Interviewer: The target is a phage protein, or possibly one domain of it: MNINNLDNDIKKYKQQVALGEALERLEVNPDFRMLIELNYLGTYALDLVYSRTRDMTPDNEIARKIDAVATFKQYLDEVKDNRATATKSLREAEQTREEFYDED

The starting minibinder is: MIDRIDKGNLETVIALRLDYFSAEETVDRATETLREHFPGISEEELEEFRELVEEIVEFIEEEEEEQ

Folding the sequences together gives this model.
């Protein structure tokens, strides 16, 4: 066991937990709910799907915007998943670090 | 026209909404928003679209239950 690698891992896990906690605070904010969850990920995205065009020209800009919405949602999901994993890894890493020092 | 709606884009957006709204709200909202964008749509076409969205929702929910 390289104790410096364990300390670096703990720092990484703490950063991932902090990022997820920041997202959690945003998600209880009514302005974030309205602007992001209801509008950008909801109504705005639906309006893109139904955007009218009278010609057969491909609407690549609409597809790019829908992809951007989906990618942003994937990032939010990734932040939540990373927090869940990092929370478990952090507790295990801190337990291992405590046991390392207790052997003395 | 409804024929110009990209089914893949619709599926993507329906999946996004299901994380925040019920299946029933998602179908209702997609259907009513379509009516707003195509005011001349017949009730028959609107019902066909509603059925399509219901199928998409069922497919998505079945995949999530299998995970």
């Amino acid at each position: 066991m390289n104790i410096n690698n364990l300390d670096n891992d703990i720092k990484k896990y703490k950063q991932q937990v902090a990022l997820g906690e920041a997202l959690e605070r945003l998600e209880v904010n009514p302005d974030f709910r309205m602007l992001i969850e209801l509008n950008y990920l909801g109504t705005y995205a639906l309006d893109l799907v139904y955007s009218r065009t009278r010609d057969m020209t491909p609407d690549n800009e609409i597809a790019r915007k829908i992809d951007a919405v989906a990618t942003f949602k994937q990032y939010l999901d990734e932040v939540k998943d990373n927090r869940a994993t990092a929370t478990k890894s952090l507790r295990e890493a801190e337990q291992t670090r405590e046991e390392f020092y207790d052997e003395d | 026209m409804i024929d110009r709606i990209d089914k893949g884009n619709l599926e993507t957006v329906i999946a996004l909404r299901l994380d925040y709204f019920s299946a029933e709200e998602t179908v209702d909202r997609a259907t009513e928003t379509l009516r707003e964008h195509f005011p001349g749509i017949s009730e028959e076409e609107l019902e066909e679209f509603r059925e399509l969205v219901e199928e998409i929702v069922e497919f998505i929910e079945e995949e999530e239950e299998e995970q």

Designer: All structures and binding outcomes here are computed, and none has been checked by experiment.

Interviewer: The first candidate is L10Y, in the binder's first helix, where leucine rests against the target's V49. Where does it land relative to the starting design, our baseline?

Designer: Far below it in predicted binding. The variant has no reliable placement on the target. A tyrosine ring with a polar tip probably fits badly into space that suits leucine.

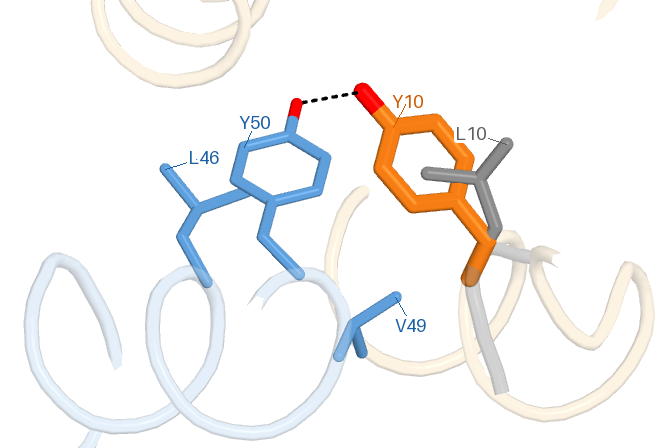
L10Y near the target's L46, V49 and Y50, with the old side chain gray, the new one orange and target residues blue. Each close-up shows one of several predicted models, with close polar atoms joined by dashes; a bond that most other predictions lack is treated as absent in the text.

Interviewer: In the binder's second helix, T33 sits against the target's L46 and Y50. Which direction does binding move with T33W?

Designer: Sharply downward, by prediction. The modelled arrangement becomes uncertain. Tryptophan is much larger than threonine and may hold the two surfaces apart.

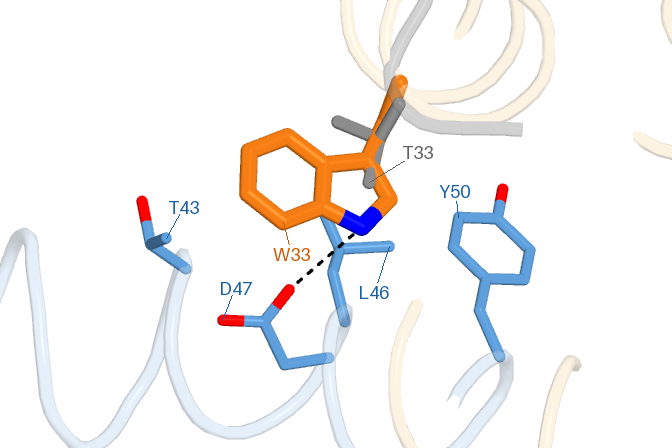
T33W with the target's T43, L46, D47 and Y50.

Interviewer: The binder's loop residue F38 only grazes the target's Y50. Would F38Q outcompete the baseline?

Designer: Plausibly not; they look evenly matched in the predictions. Glutamine finds no lasting partner, while the binder's H37 settles against the target's D47. The ring's glancing contact seems dispensable.

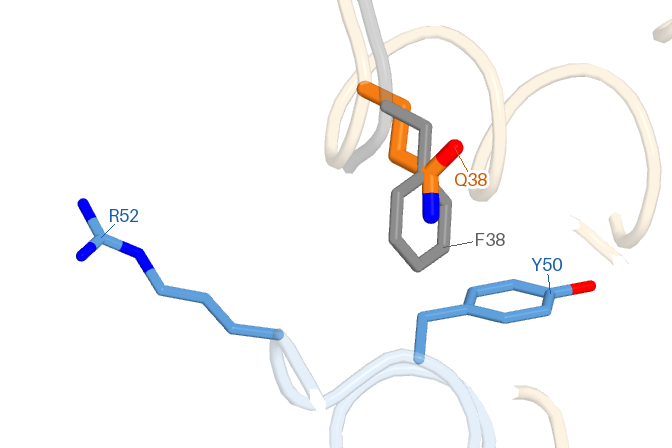
F38Q beside the target's Y50 and R52.

Interviewer: Y20, in the binder's first helix, lies against the target's E37, L41 and K73. Would the binder bind better or worse after Y20W?

Designer: Worse, the predictions suggest, and its position becomes doubtful. Tryptophan is still aromatic, but its wider ring system may not fit among those side chains as tyrosine does.

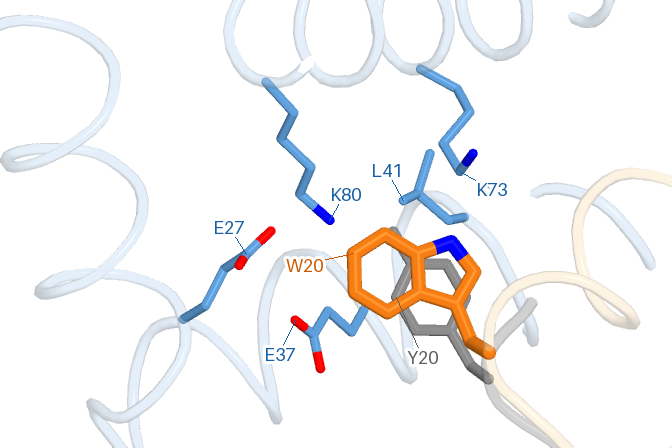
Y20W among the target's E27, E37, L41, K73 and K80.

Interviewer: From the second helix, the binder's R29 hydrogen-bonds to the target's T43. Summarise the binding consequence of R29T.

Designer: Essentially unaltered binding is predicted. Threonine just brushes the target's L46. The T43 bond goes, as does one from the binder's H37 to the backbone of the target's Y50, so neither appears essential.

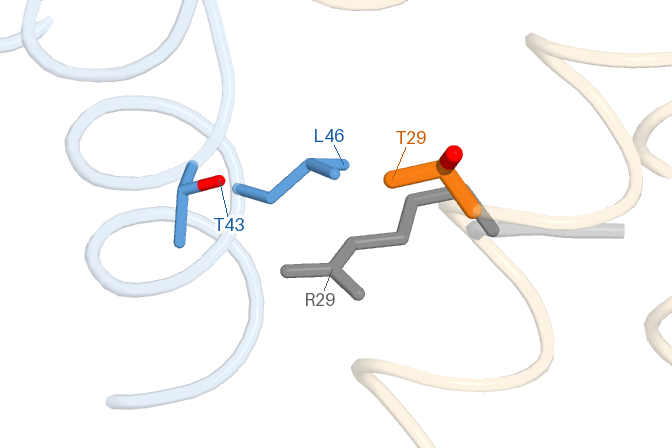
R29T near the target's T43 and L46.

Interviewer: I5, in the loop before the binder's first helix, leans on the target's Y50. What is your verdict on I5T: a help, a hindrance, or neither?

Designer: A predicted hindrance, with no dependable bound arrangement. Threonine keeps the branched shape but is smaller and carries a hydroxyl, which probably makes it a poorer partner for the ring.

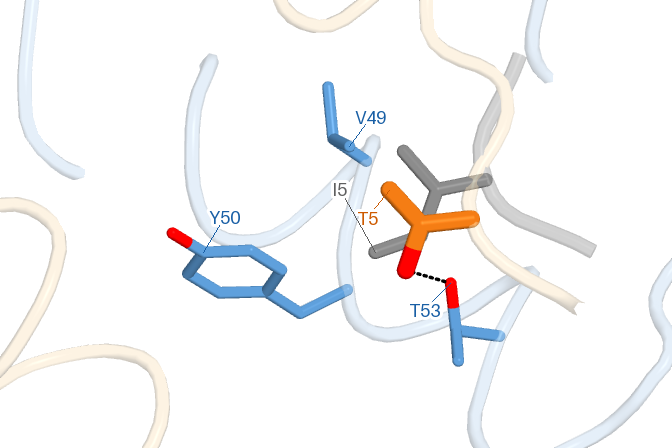
I5T with the target's V49, Y50 and T53.

Interviewer: Back to the binder's F38 and its light contact with the target's Y50. Where does F38V land relative to the baseline?

Designer: On par, as modelled. Valine meets the target's T53, as does the binder's I5, and the binder's R4 reaches the target's R52. The backbone bond from the binder's H37 drops out. With glutamine also tolerated, position 38 looks permissive.

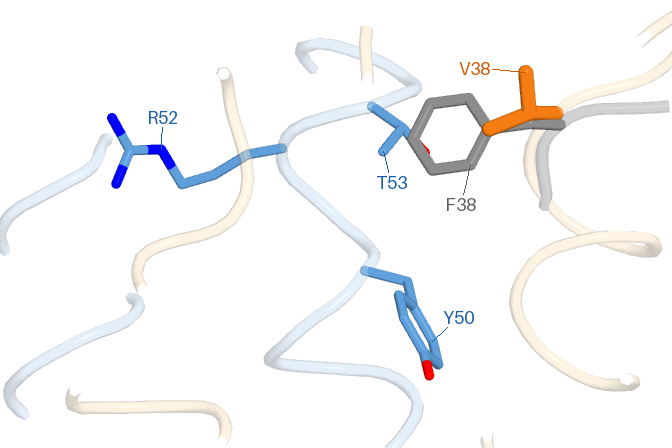
F38V beside the target's Y50, R52 and T53.

Interviewer: R29Q again replaces the binder arginine that bonds to the target's T43. Which direction does binding move?

Designer: Nowhere; the prediction stays flat. Glutamine only skims the target's L46. Nearby contacts shuffle: the binder's R17, for instance, leaves L46 and bonds to the backbone of the target's E37. Position 29 apparently needs neither arginine's reach nor its charge, and the starting design remains the baseline.

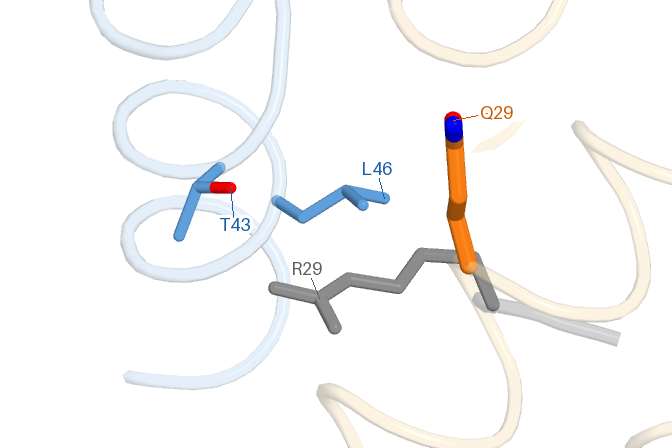
R29Q near the target's T43 and L46.

Interviewer: V13, in the binder's first helix, nestles among the target's A45, L46 and V49. Would V13K outcompete the baseline?

Designer: No, it is predicted to lose by a wide margin, and no convincing complex emerges. Lysine would push a long, charged side chain into a hydrophobic patch, where shedding its water is probably costly.

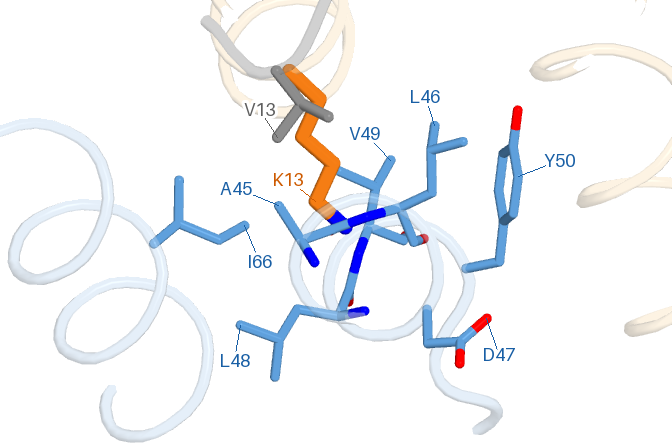
V13K laid onto the earlier design's pose, with the target's A45 through Y50 and I66.

Interviewer: The binder's D19, on the same helix, lies against the target's K73 and forms a salt bridge with it, close to the target's like-charged D77. Better or worse after D19E?

Designer: Worse, according to the predictions. Glutamate still touches K73, but the salt bridge is gone, along with the close approach to D77. The extra carbon probably carries the charge out of position, so the right charge alone isn't enough.

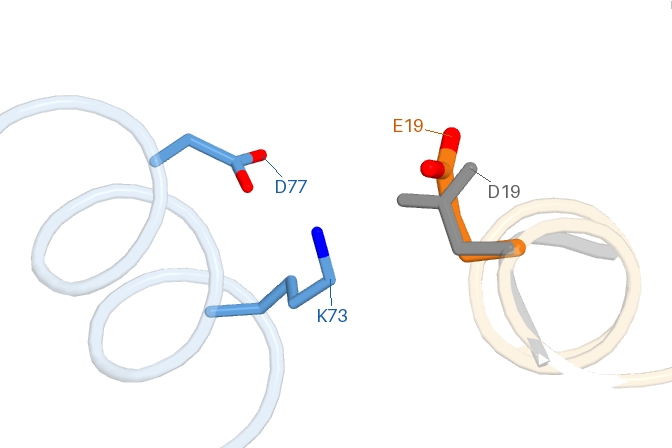
D19E with the target's K73 and D77.

Interviewer: R17, also in the binder's first helix, lies over the target's G42 and L46. Summarise the consequence of R17F.

Designer: Greatly reduced binding is expected, and the docking becomes unreliable. Glycine leaves the target's backbone exposed, and a flexible chain may lie along it more easily than a broad, rigid ring.

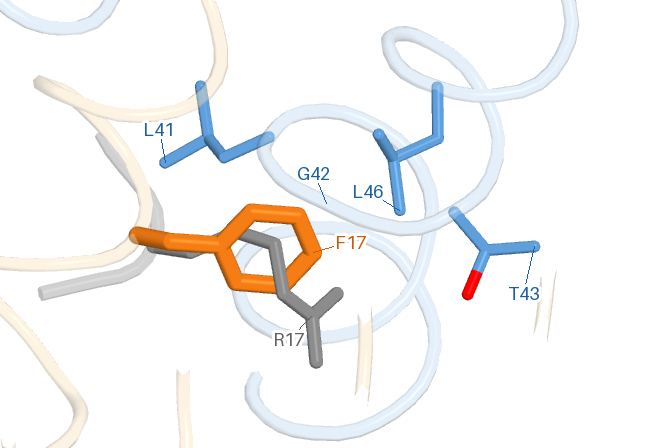
R17F beside the target's L41, G42, T43 and L46.

Interviewer: L10F returns to the binder leucine against the target's V49. A help, a hindrance, or neither?

Designer: A hindrance in the predictions, though a milder one than tyrosine. Again the placement is uncertain. Since both rings lose, bulk or shape is the likely problem, with tyrosine's hydroxyl perhaps adding to it.

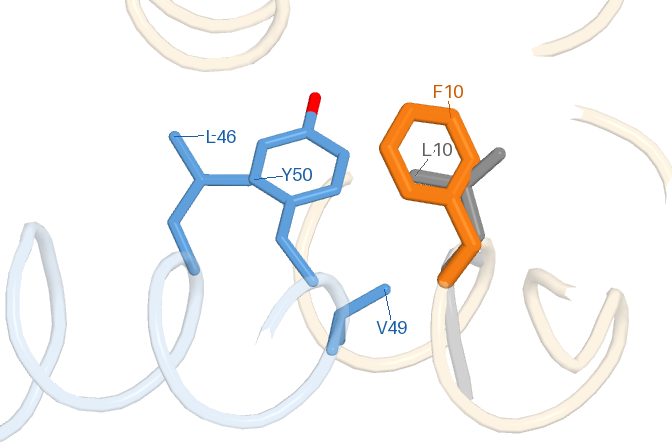
L10F near the target's L46, V49 and Y50.

Interviewer: H37, in the binder's second helix, hydrogen-bonds to the target's D47 and to the backbone of Y50, while resting against that tyrosine. Where does H37L land?

Designer: Far below the baseline, as computed, with no trustworthy position on the target. Leucine's side chain can make neither bond. Other candidates lose the backbone bond harmlessly, so the D47 bond or the histidine's shape probably matters more.

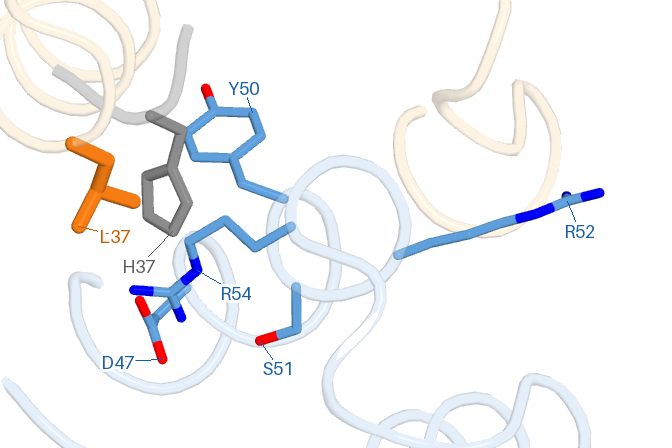
H37L with the target's D47, Y50, S51, R52 and R54.

Interviewer: L16, in the binder's first helix, touches the target's K73. Which direction does binding move with L16I?

Designer: Upward, by prediction, so this becomes the baseline. Isoleucine keeps K73 and adds the target's L41; branching nearer the backbone seems to fill that hydrophobic space better. Elsewhere, the binder's R4 meets the target's T53, and the binder's H37 gives up its backbone bond but lies against the target's D47 and R54.

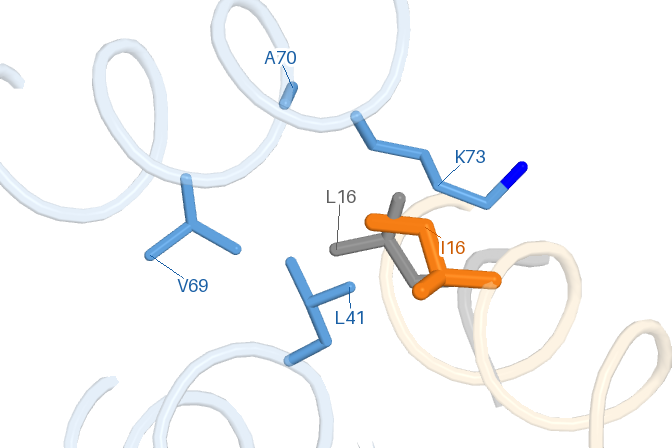
L16I among the target's L41, V69, A70 and K73.

Interviewer: With L16I carried forward, I5V shortens the binder isoleucine that leans on the target's Y50. Would it outcompete the baseline?

Designer: Plausibly not; the predictions are level, and I5 stays. Valine keeps the Y50 contact while peripheral ones shift. It is about the size of threonine, which loses here, suggesting that nonpolar character counts for more than length.

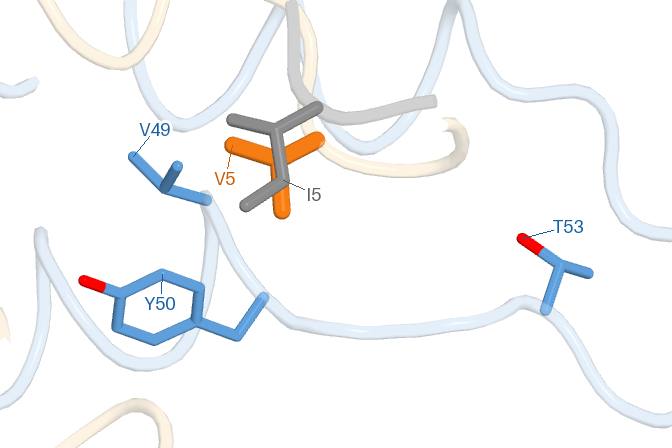
I5V with the target's V49, Y50 and T53.

Interviewer: N9, in the binder's first helix, sits against the target's I66. Better or worse after N9D?

Designer: Better, as modelled, and it joins L16I in the baseline. Aspartate keeps I66, adds the target's V49 and forms a salt bridge with the target's R52. Gaining that charge pair with almost no change in shape likely outweighs the contacts lost elsewhere, including the binder's V13 with V49 and its R17 with the target's L46.

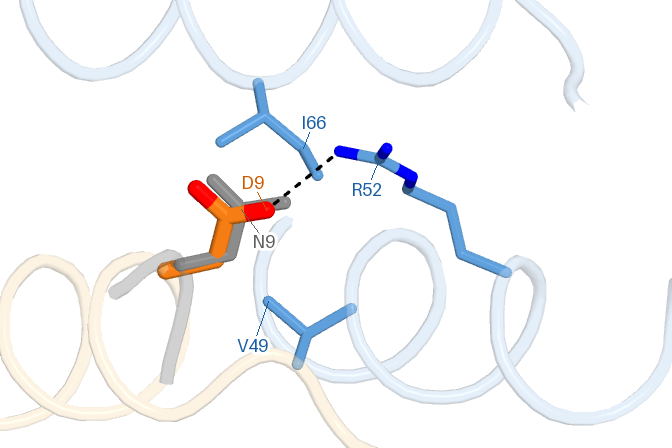
N9D beside the target's V49, R52 and I66.

Interviewer: The binder's L34, in the second helix, rests on the target's Y50. Summarise the consequence of L34F.

Designer: Predicted binding is about unaltered, so leucine stays. Phenylalanine holds the same contact, and the binder's F38 also meets Y50, while its R4 leaves the target's M56. There seems to be room for a ring, but no reward.

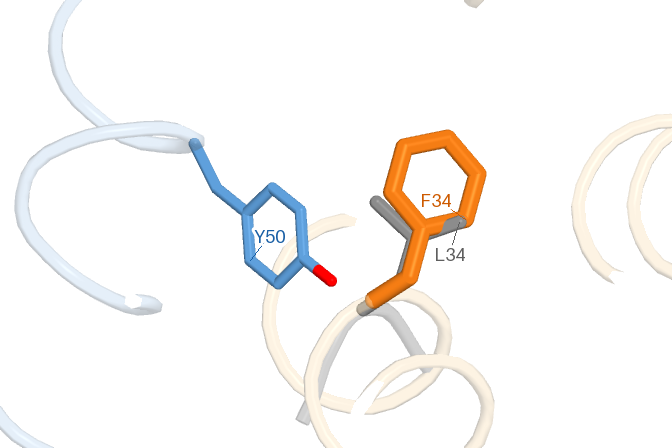
L34F next to the target's Y50.

Interviewer: In this baseline, the binder's R17 touches just the target's G42. Your verdict on R17M?

Designer: A predicted help, and it is kept. Methionine covers G42 and regains the target's L46, while the binder's R29 and H37 pick up the target's L38 and S51, respectively. Methionine is flexible like arginine but uncharged, and slimmer than phenylalanine, which may explain why it suits this nonpolar surface better than either.

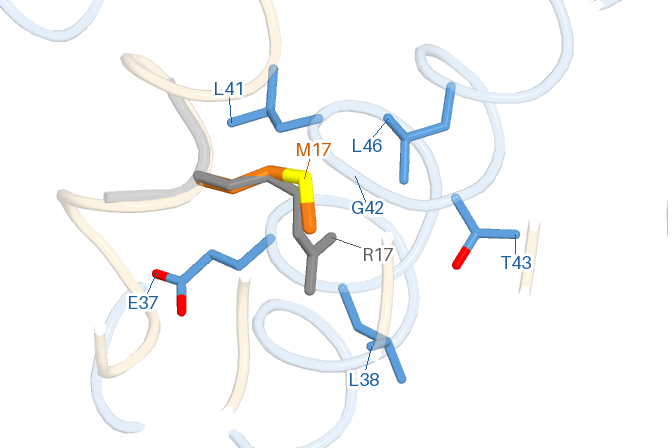
R17M with the target's E37, L38, L41, G42, T43 and L46.

Interviewer: Which design comes out best overall?

Designer: The one combining L16I, N9D and R17M. It has a confidently modelled interface and is predicted to bind far better than the start.

Its sequence is: MIDRIDKGDLETVIAIMLDYFSAEETVDRATETLREHFPGISEEELEEFRELVEEIVEFIEEEEEEQ

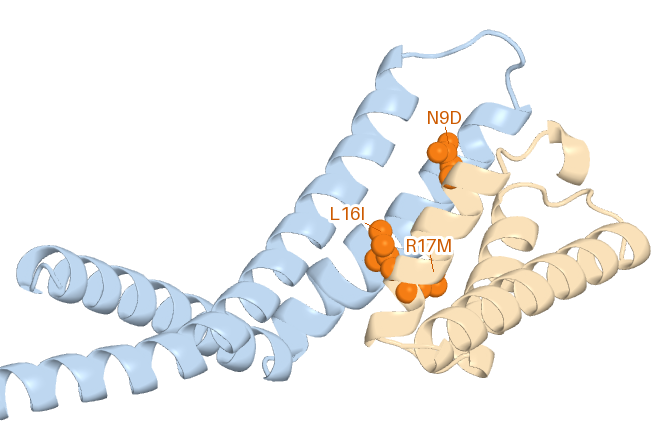
The whole final complex, with the target pale blue, the binder pale orange and side chains that differ from the start as orange spheres.

Interviewer: What does this target want from a binder?

Designer: The predictions favor close-fitting, nonpolar side chains along the target's helical surface from L41 to V49. On the binder's first helix, that means a compact valine at 13, isoleucine at 16 and flexible methionine at 17, with tyrosine at 20 reaching the target's E37, L41 and K73.

The target's Y50 is the other hub. Around it, the predictions favor isoleucine or valine at binder position 5, threonine at 33, leucine or phenylalanine at 34, and histidine at 37, which also bonds to the target's D47. Aspartates at binder positions 9 and 19 pair with the target's R52 and K73. Positions 29 and 38 tolerate the substitutions tried, without gain.

What to avoid, on these predictions, is mostly bulk and misplaced polarity in the binder: aromatic rings at 10 or 17, tryptophan at 20 or 33, lysine at 13 and threonine at 5. They also disfavor lengthening the acid at 19 or trading the hydrogen-bonding histidine at 37 for leucine.